# Shaping a minibinder to an ESAT-6-like protein

The surface this binder covers is a long, largely hydrophobic stretch of helices on an ESAT-6-like protein from Bacillota, with a tryptophan-bearing loop at one end and tyrosines toward the other. The binder, 87 residues long, lays its third helix along it. Every structure and outcome here is a model's prediction, untested by experiment.

Target: MALAYEMNTDMAFDTDALRQFGSKYGNIATDLRSMSEKLETCLKELKDNGWTTPAGTAFYKMVNTNWRDNIEKYADLLDTLREILQEAASQYDSLVENNIERTQI

Starting binder: DDDDEAFEKIAKTMDKLLLEYMKDKGGDEKEKFRKYFERFEAVLKEAGFSDKMIDLMFELFYNFARIFKIIYEVEEELDDFLDDLDD

A model of the two together, with the target as the first chain:
Amino acid sequence: MALAYEMNTDMAFDTDALRQFGSKYGNIATDLRSMSEKLETCLKELKDNGWTTPAGTAFYKMVNTNWRDNIEKYADLLDTLREILQEAASQYDSLVENNIERTQI
Amino acid sequence: DDDDEAFEKIAKTMDKLLLEYMKDKGGDEKEKFRKYFERFEAVLKEAGFSDKMIDLMFELFYNFARIFKIIYEVEEELDDFLDDLDD
């Protein structure tokens, strides 16, 4: 009983942290994708309102083809990290449940 | 040549704004960035940008600065997390 209580407390704390990081990084990935769309919107409005200098055109191309592509890849990485952390937490929960079942008689 | 000089001035000013914005903790993020953006506004006005275009430039660079700050904070947090796992 005391051992099982201590194991549950330690395992629950670990899986809570993993799930919290995963959820946080998934939210950040969503935010980065939203900000990438805002960058495109701002650039289009600047172009439509007359930012047509050669420097403006080069900046527009750099942001739309280079920076946004890298931001989207980083968001995908964070989503992958979220999935890994959530899977790890689920596997730890299964180990704890199996151990509790074995000792609960 | 004029385009190269203008781009270089914008890039140098943007680098300074990002550094100061990222170091300034707390408060409203948009209002905080606007305070630092005022120096960039002067450069844009000198280059002949309209008030409407300057407002659009503010929104563009603010979103950019927010993205960099978020990425920097994530990387710092991951470094701390990985250090904890080593112990």
């Amino acid at each position: 009983m005391a051992l099982a209580y201590e194991m549950n407390t330690d395992m629950a704390f670990d899986t809570d942290a993993l799930r919290q990081f995963g959820s946080k990084y998934g939210n950040i990935a969503t935010d980065l994708r939203s900000m990438s769309e805002k960058l495109e919107t701002c650039l289009k409005e600047l172009k439509d309102n007359g930012w047509t200098t050669p420097a403006g055109t080069a900046f527009y191309k750099m942001v739309n083809t280079n920076w946004r592509d890298n931001i989207e890849k980083y968001a995908d990485l964070l989503d992958t990290l979220r999935e890994i952390l959530q899977e790890a937490a689920s596997q730890y929960d299964s180990l704890v449940e199996n151990n509790i079942e074995r000792t609960q008689i | 040549d004029d385009d190269d000089e203008a781009f270089e001035k914008i890039a140098k000013t943007m680098d300074k704004l990002l550094l100061e914005y990222m170091k300034d903790k707390g408060g409203d993020e948009k209002e905080k960035f606007r305070k630092y953006f005022e120096r960039f506004e002067a450069v844009l006005k000198e280059a002949g940008f309209s008030d409407k275009m300057i407002d659009l430039m503010f929104e563009l660079f603010y979103n950019f600065a927010r993205i960099f700050k978020i990425i920097y904070e994530v990387e710092e947090e991951l470094d701390d997390f990985l250090d904890d796992l080593d112990d």

All mutations are in the binder. Each mutant is built on the current lead, the best design so far, and compared with it.

## F49L

Does it matter if a loop phenylalanine becomes leucine? The mutation is predicted to be neutral, and the starting design stays. Either side chain rests against target W51, so an aromatic ring seems unnecessary.

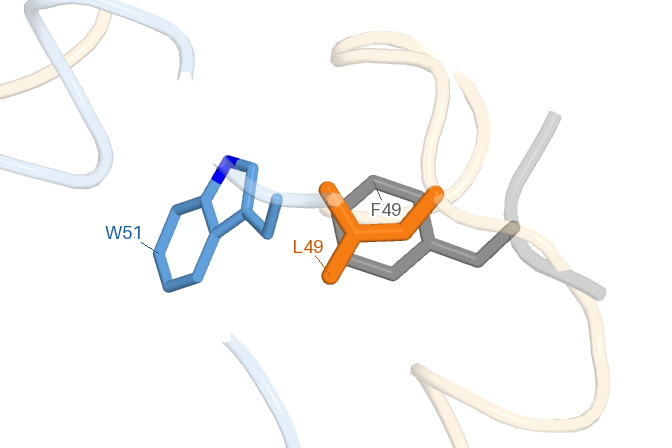
F49L beside target W51, with the old side chain gray, the new one orange and target residues blue. Only one of the repeated predictions is pictured each time, with dashes for its possible hydrogen bonds; the text counts only contacts that most of the models share.

## L56I

What about swapping leucine for its isomer in helix 3? The modelled interface improves, making this the current lead. Residue 56 keeps target E45 and L46 and trades N49 for C42, while binder N63 gains a hydrogen bond to the target's M35 backbone. Isoleucine branches nearer the backbone, which may fit this patch better.

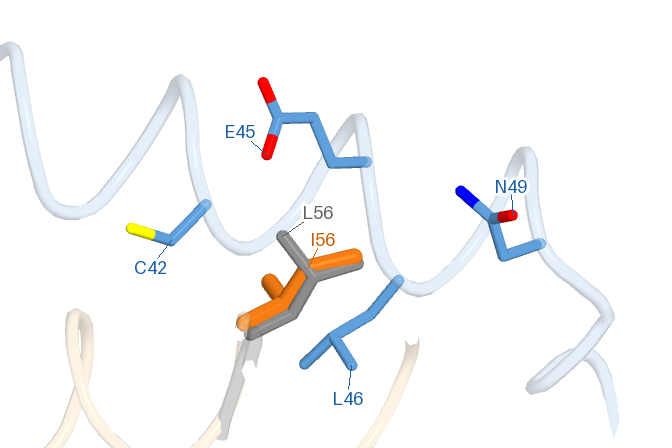
L56I with target C42, E45, L46 and N49.

## M53L, I56L and E77D

Can helix 3 take these conservative substitutions together? The mutant is far less likely to bind, by the model, and is dropped. It has no reliable placement on the target. In the lead, binder M53 touches target N49 and W51, and binder E77 forms a salt bridge with target K24 and a hydrogen bond with Y25. Aspartate may be too short for those bonds, but the favorable I56 is also undone, so blame cannot be assigned.

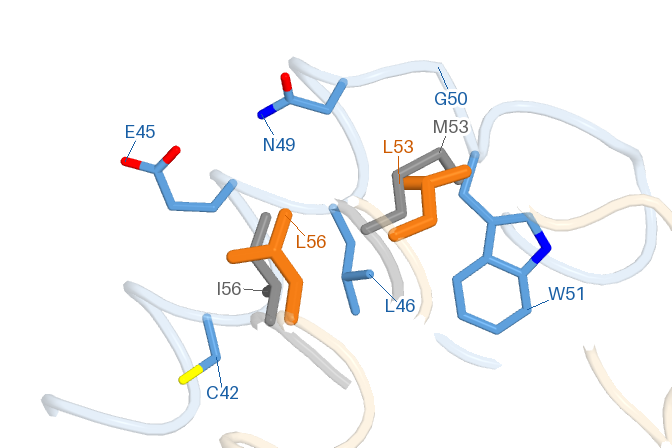
I56L and M53L with target C42, E45, L46, N49, G50 and W51.

## E77R and L82F

What follows from reversing a charge and adding a ring late in helix 3? This is expected to be a weaker binder, so the lead stands. R77 only grazes target Y25, losing glutamate's hydrogen bond and its salt bridge to K24. Residue 82 makes no lasting contact in either form, so a positive charge near the target's lysine is the likelier culprit.

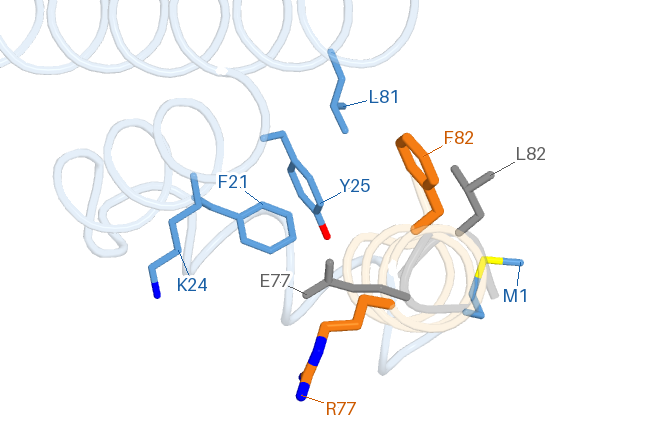
E77R and L82F with target F21, K24, Y25 and L81.

## D3E

Does lengthening an acidic side chain in helix 1 make a difference? It is predicted to be beneficial and is carried forward. D3 lies against target A55, whereas E3 merely brushes W51 and T53. Its binder neighbor D4, however, gains hydrogen bonds to target T53 and the A55 backbone, so the benefit may be indirect.

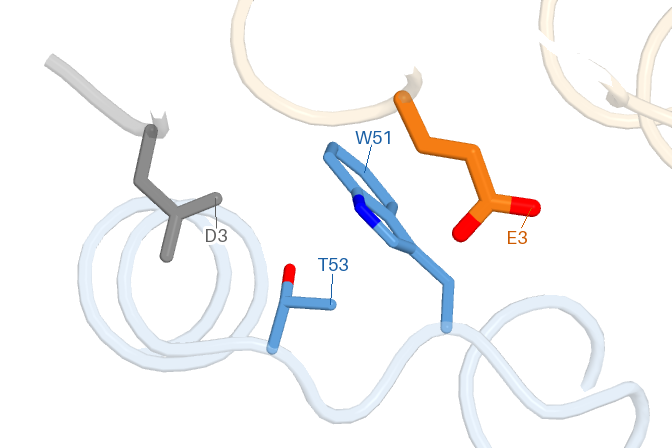
D3E near target W51 and T53, with the old binder laid onto the new pose.

## I67L

How does an isomer swap fare midway along helix 3? The mutation is predicted to be strongly deleterious and is discarded. I67 nestles among target L32, M35, L39 and I71, while the leucine mutant yields no trustworthy complex. This site appears to read shape as well as hydrophobicity.

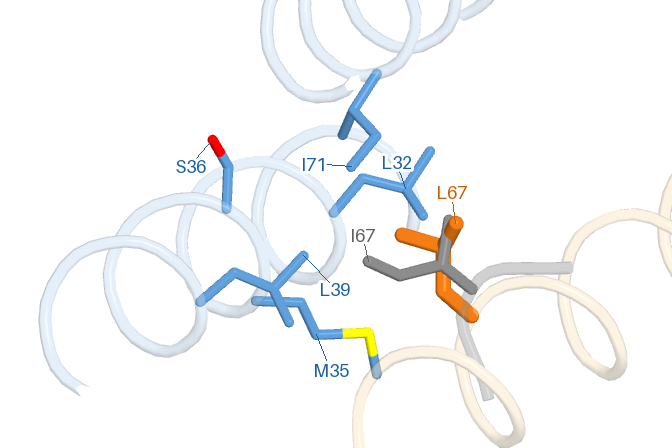
I67L with target L32, M35, S36, L39 and I71.

## K52S, I67W and V74W

What if helix 3 receives a serine and two tryptophans? The modelled interface deteriorates sharply, and the lead is unchanged. Binder W67 keeps target I71 but loses L32, M35 and L39. Binder W74 leaves target I28 for Y74, L78 and L81 while keeping Y25, and S52 retains only a glancing contact with target N49. Excess bulk is a plausible cause, though no mutation is isolated.

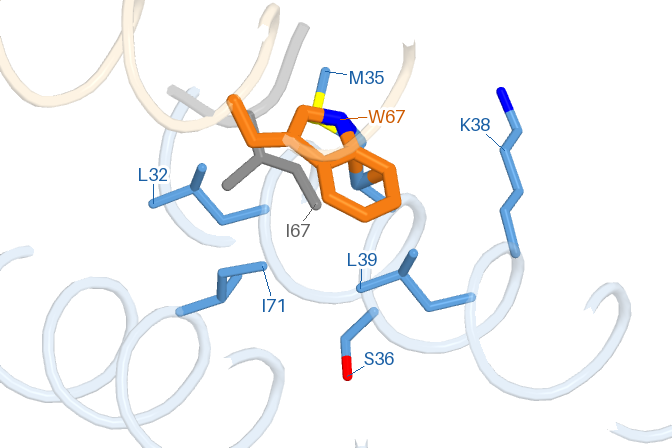
I67W with target L32, M35, K38, L39 and I71.

## M53V, V74I and E77W

Is an all-hydrophobic set of replacements useful? The model rates this mutant much less likely to bind, and it is set aside. Without a dependable complex, its contacts cannot be read. Tryptophan cannot reproduce E77's salt bridge to target K24, but shortening residue 53 beside target W51, or enlarging residue 74 beside target Y25 and I28, could also contribute.

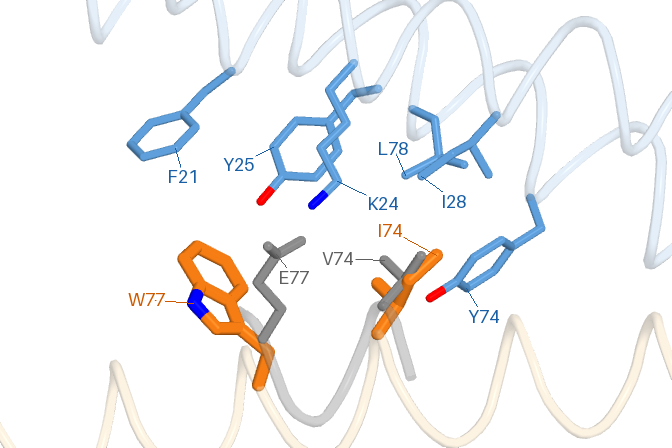
V74I and E77W with target F21, K24, Y25, I28, Y74 and L78.

## N63Q

What does a longer amide do in helix 3? Its predicted effect is neutral, and the lead keeps asparagine. Q63 stays against target K38 and L39 but gives up M35 and the hydrogen bond to its backbone, which therefore looks dispensable.

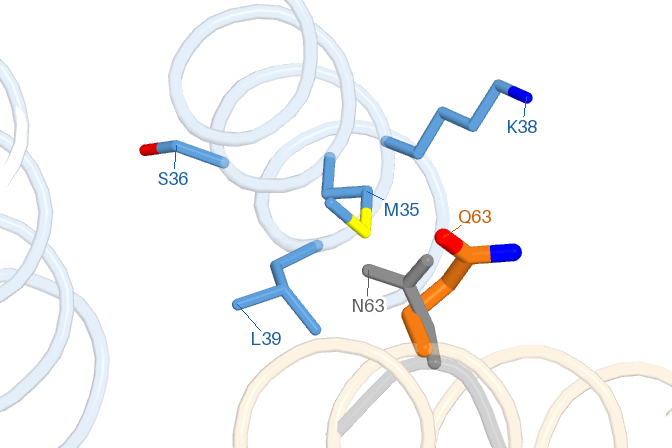
N63Q with target M35, S36, K38 and L39.

## L78A and L85R

Suppose one late leucine shrinks and another becomes charged? The pair is predicted to be deleterious and is not kept. Binder L78 leans on target Y25 and L81, whereas alanine scarcely reaches Y25. R85 finds target L3 and M7, hydrogen-bonding to the L3 backbone, where leucine had no regular partner. These additions apparently cannot offset the lost packing.

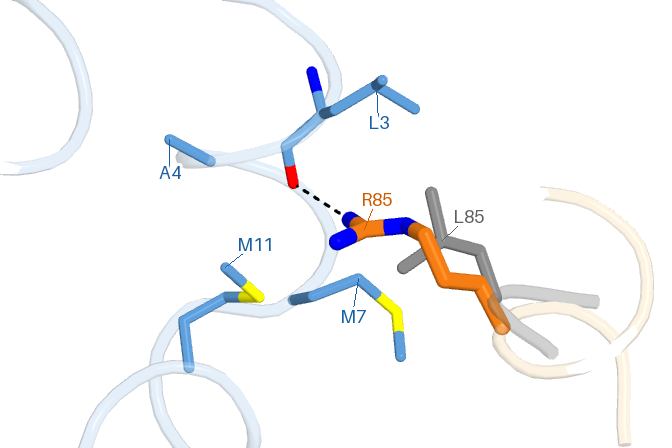
L85R with target L3, A4, M7 and M11.

## F49L and L85F

What happens when the loop leucine comes with a phenylalanine near the binder's end? We get a new lead, expected to be a stronger binder. L49 still meets target W51, and residue 85 has no consistent contact before or after. Binder E3 takes over D4's hydrogen bonds to target T53 and the A55 backbone. F49L alone was neutral in the starting design, which hints at L85F, but the contacts offer no clear explanation.

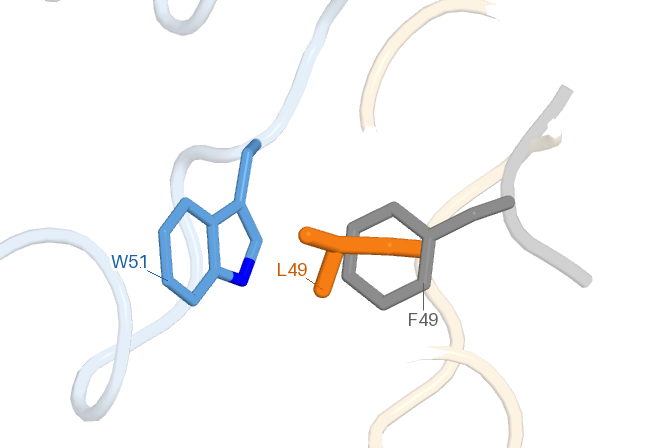
F49L beside target W51.

## N63Q, F64M and D86F

How does glutamine fare alongside changes at 64 and 86? The modelled interface improves, and all three mutations are kept. Q63 loses target M35 and L39, retaining K38. Residue 64 exchanges target L39 and I71 for V63 while keeping W67, which binder L18 and I67 now also touch. Flexible methionine may allow repacking around that tryptophan. Residue 86 remains without a steady partner, and no single mutation can claim the gain.

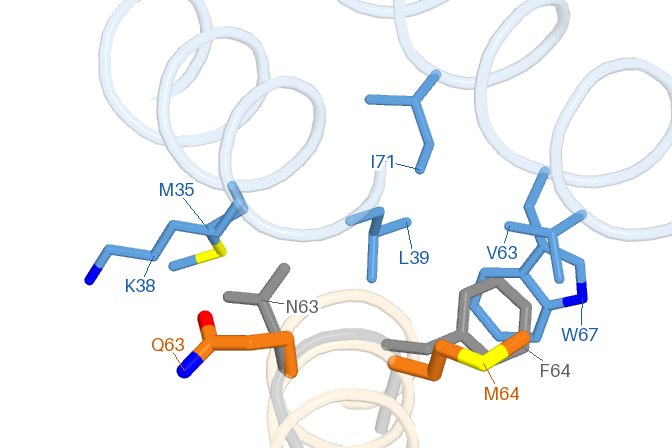
N63Q and F64M with target M35, K38, L39, V63, W67 and I71.

## A6I, M53R and I71V

What comes of altering helices 1 and 3 together? The combination is predicted to be beneficial and becomes the current lead. I6 settles against target A55, which alanine hardly reached. R53 preserves methionine's contacts with target L46, N49 and W51, drops G50 and adds a hydrogen bond to the N49 backbone. Binder V71 touches target Y74 as isoleucine did. Either the added packing or the new bond could be responsible.

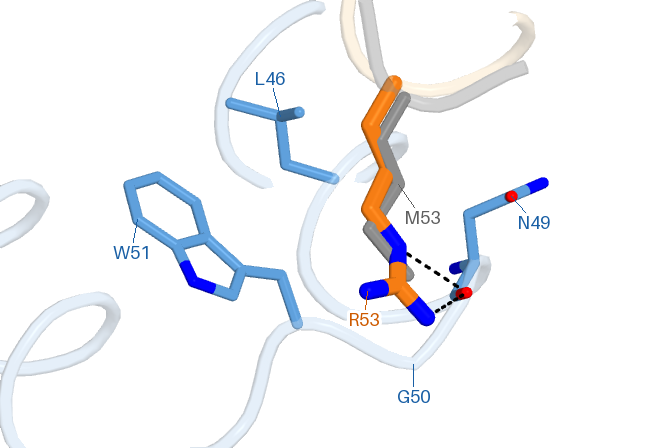
M53R with target L46, N49, G50 and W51.

## V74T and E75D

Is there room for a hydroxyl at 74 and a shorter acid at 75? The prediction is essentially unchanged, so the lead stays. Threonine, similar to valine in shape, keeps target Y25 and Y74 and swaps I28 for L78. D75 maintains glutamate's hydrogen bond to target Y74. Preserved size and bonding may explain the tolerance.

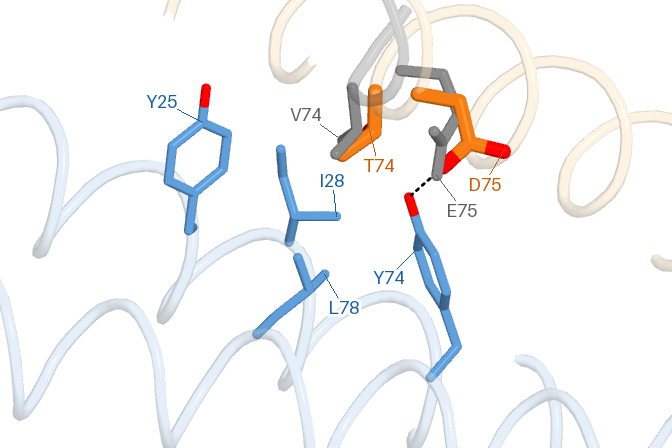
V74T and E75D with target Y25, I28, Y74 and L78.

## K52M

Can methionine stand in for lysine at the start of helix 3? This mutant is expected to be a much weaker binder and is rejected. Both side chains touch target N49, and the only loss elsewhere is between binder V74 and target Y74. Lysine's charge may matter, but the contacts do not explain so large an effect.

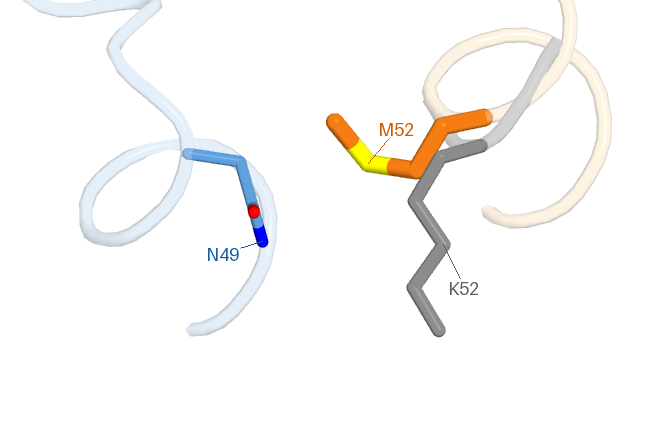
K52M beside target N49.

## E3D

What if position 3 returns to aspartate? By the model, binding becomes less likely, and glutamate stays. D3 touches target P54 and A55 but lacks E3's hydrogen bonds to T53 and the A55 backbone, presumably for want of reach.

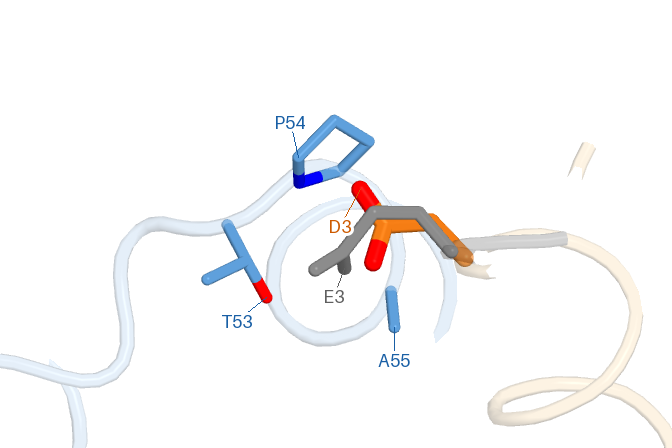
E3D with target T53, P54 and A55.

## L78H

How does a polar ring do in place of leucine? The modelled interface deteriorates, so leucine is retained. H78 replaces packing against target Y25 with a hydrogen bond, while binder V74 loses its contact with that tyrosine and E77 its hydrogen bond. As with alanine earlier, hydrophobic cover for Y25 seems to be missed.

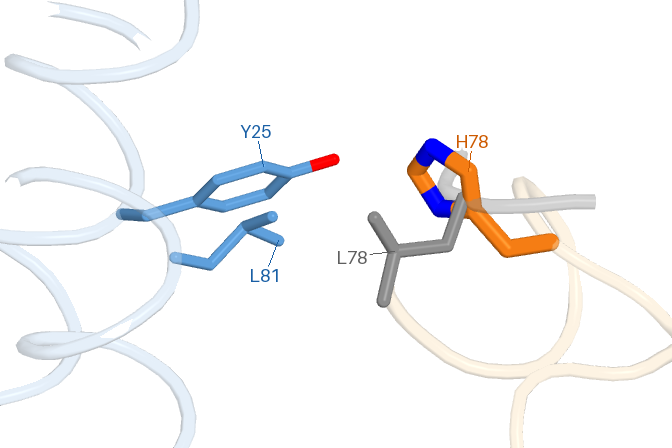
L78H with target Y25 and L81.

## I56K

What does a positive charge do at position 56? It is predicted to be severely deleterious and is not adopted. K56 forms a salt bridge with target E45 and keeps L46, but loses C42, as does binder E59. An exposed salt bridge probably cannot repay the loss of isoleucine's compact hydrophobic fit.

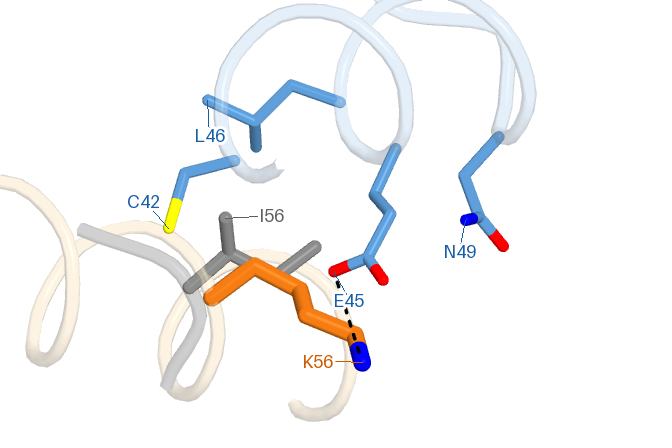
I56K with target C42, E45, L46 and N49.

## What this target wants

The best design overall is the lead that emerged with A6I, M53R and I71V, which also carries D3E, F49L, L56I, N63Q, F64M, L85F and D86F. Its interface is confidently modelled, and it is expected to be a far stronger binder than the starting design.

Final binder: DDEDEIFEKIAKTMDKLLLEYMKDKGGDEKEKFRKYFERFEAVLKEAGLSDKRIDIMFELFYQMARIFKIVYEVEEELDDFLDDFFD

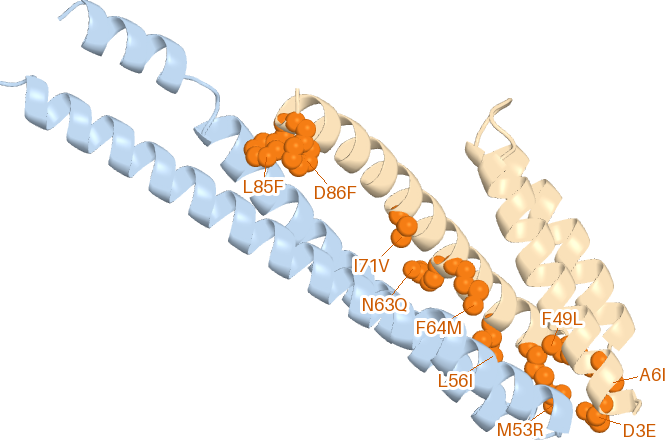
The whole final complex, with the target pale blue, the binder pale orange and side chains that differ from the start as orange spheres.

Along helix 3, the predictions favor closely fitted hydrophobic side chains: isoleucine at 56 against target C42 and L46, isoleucine at 67 against target L32 and M35, and leucine at 78 against target Y25. Binder F7, I10 and M14 add cover around target F59, although they were never varied.

For polar contacts, the predictions favor glutamate at 3, reaching target T53 and the A55 backbone, and lysine at 52, for unclear reasons. Glutamate at 77 suits target K24 and Y25, and arginine at 53 suits the N49 backbone, though both were changed only in combinations. Positions 49, 63, 74 and 75 tolerate the conservative swaps seen in neutral mutants.

The model argues against reshaping residue 67, removing the charge at 52 or the acid at 77, and trading hydrophobic packing at 56 or 78 for a salt bridge or hydrogen bond.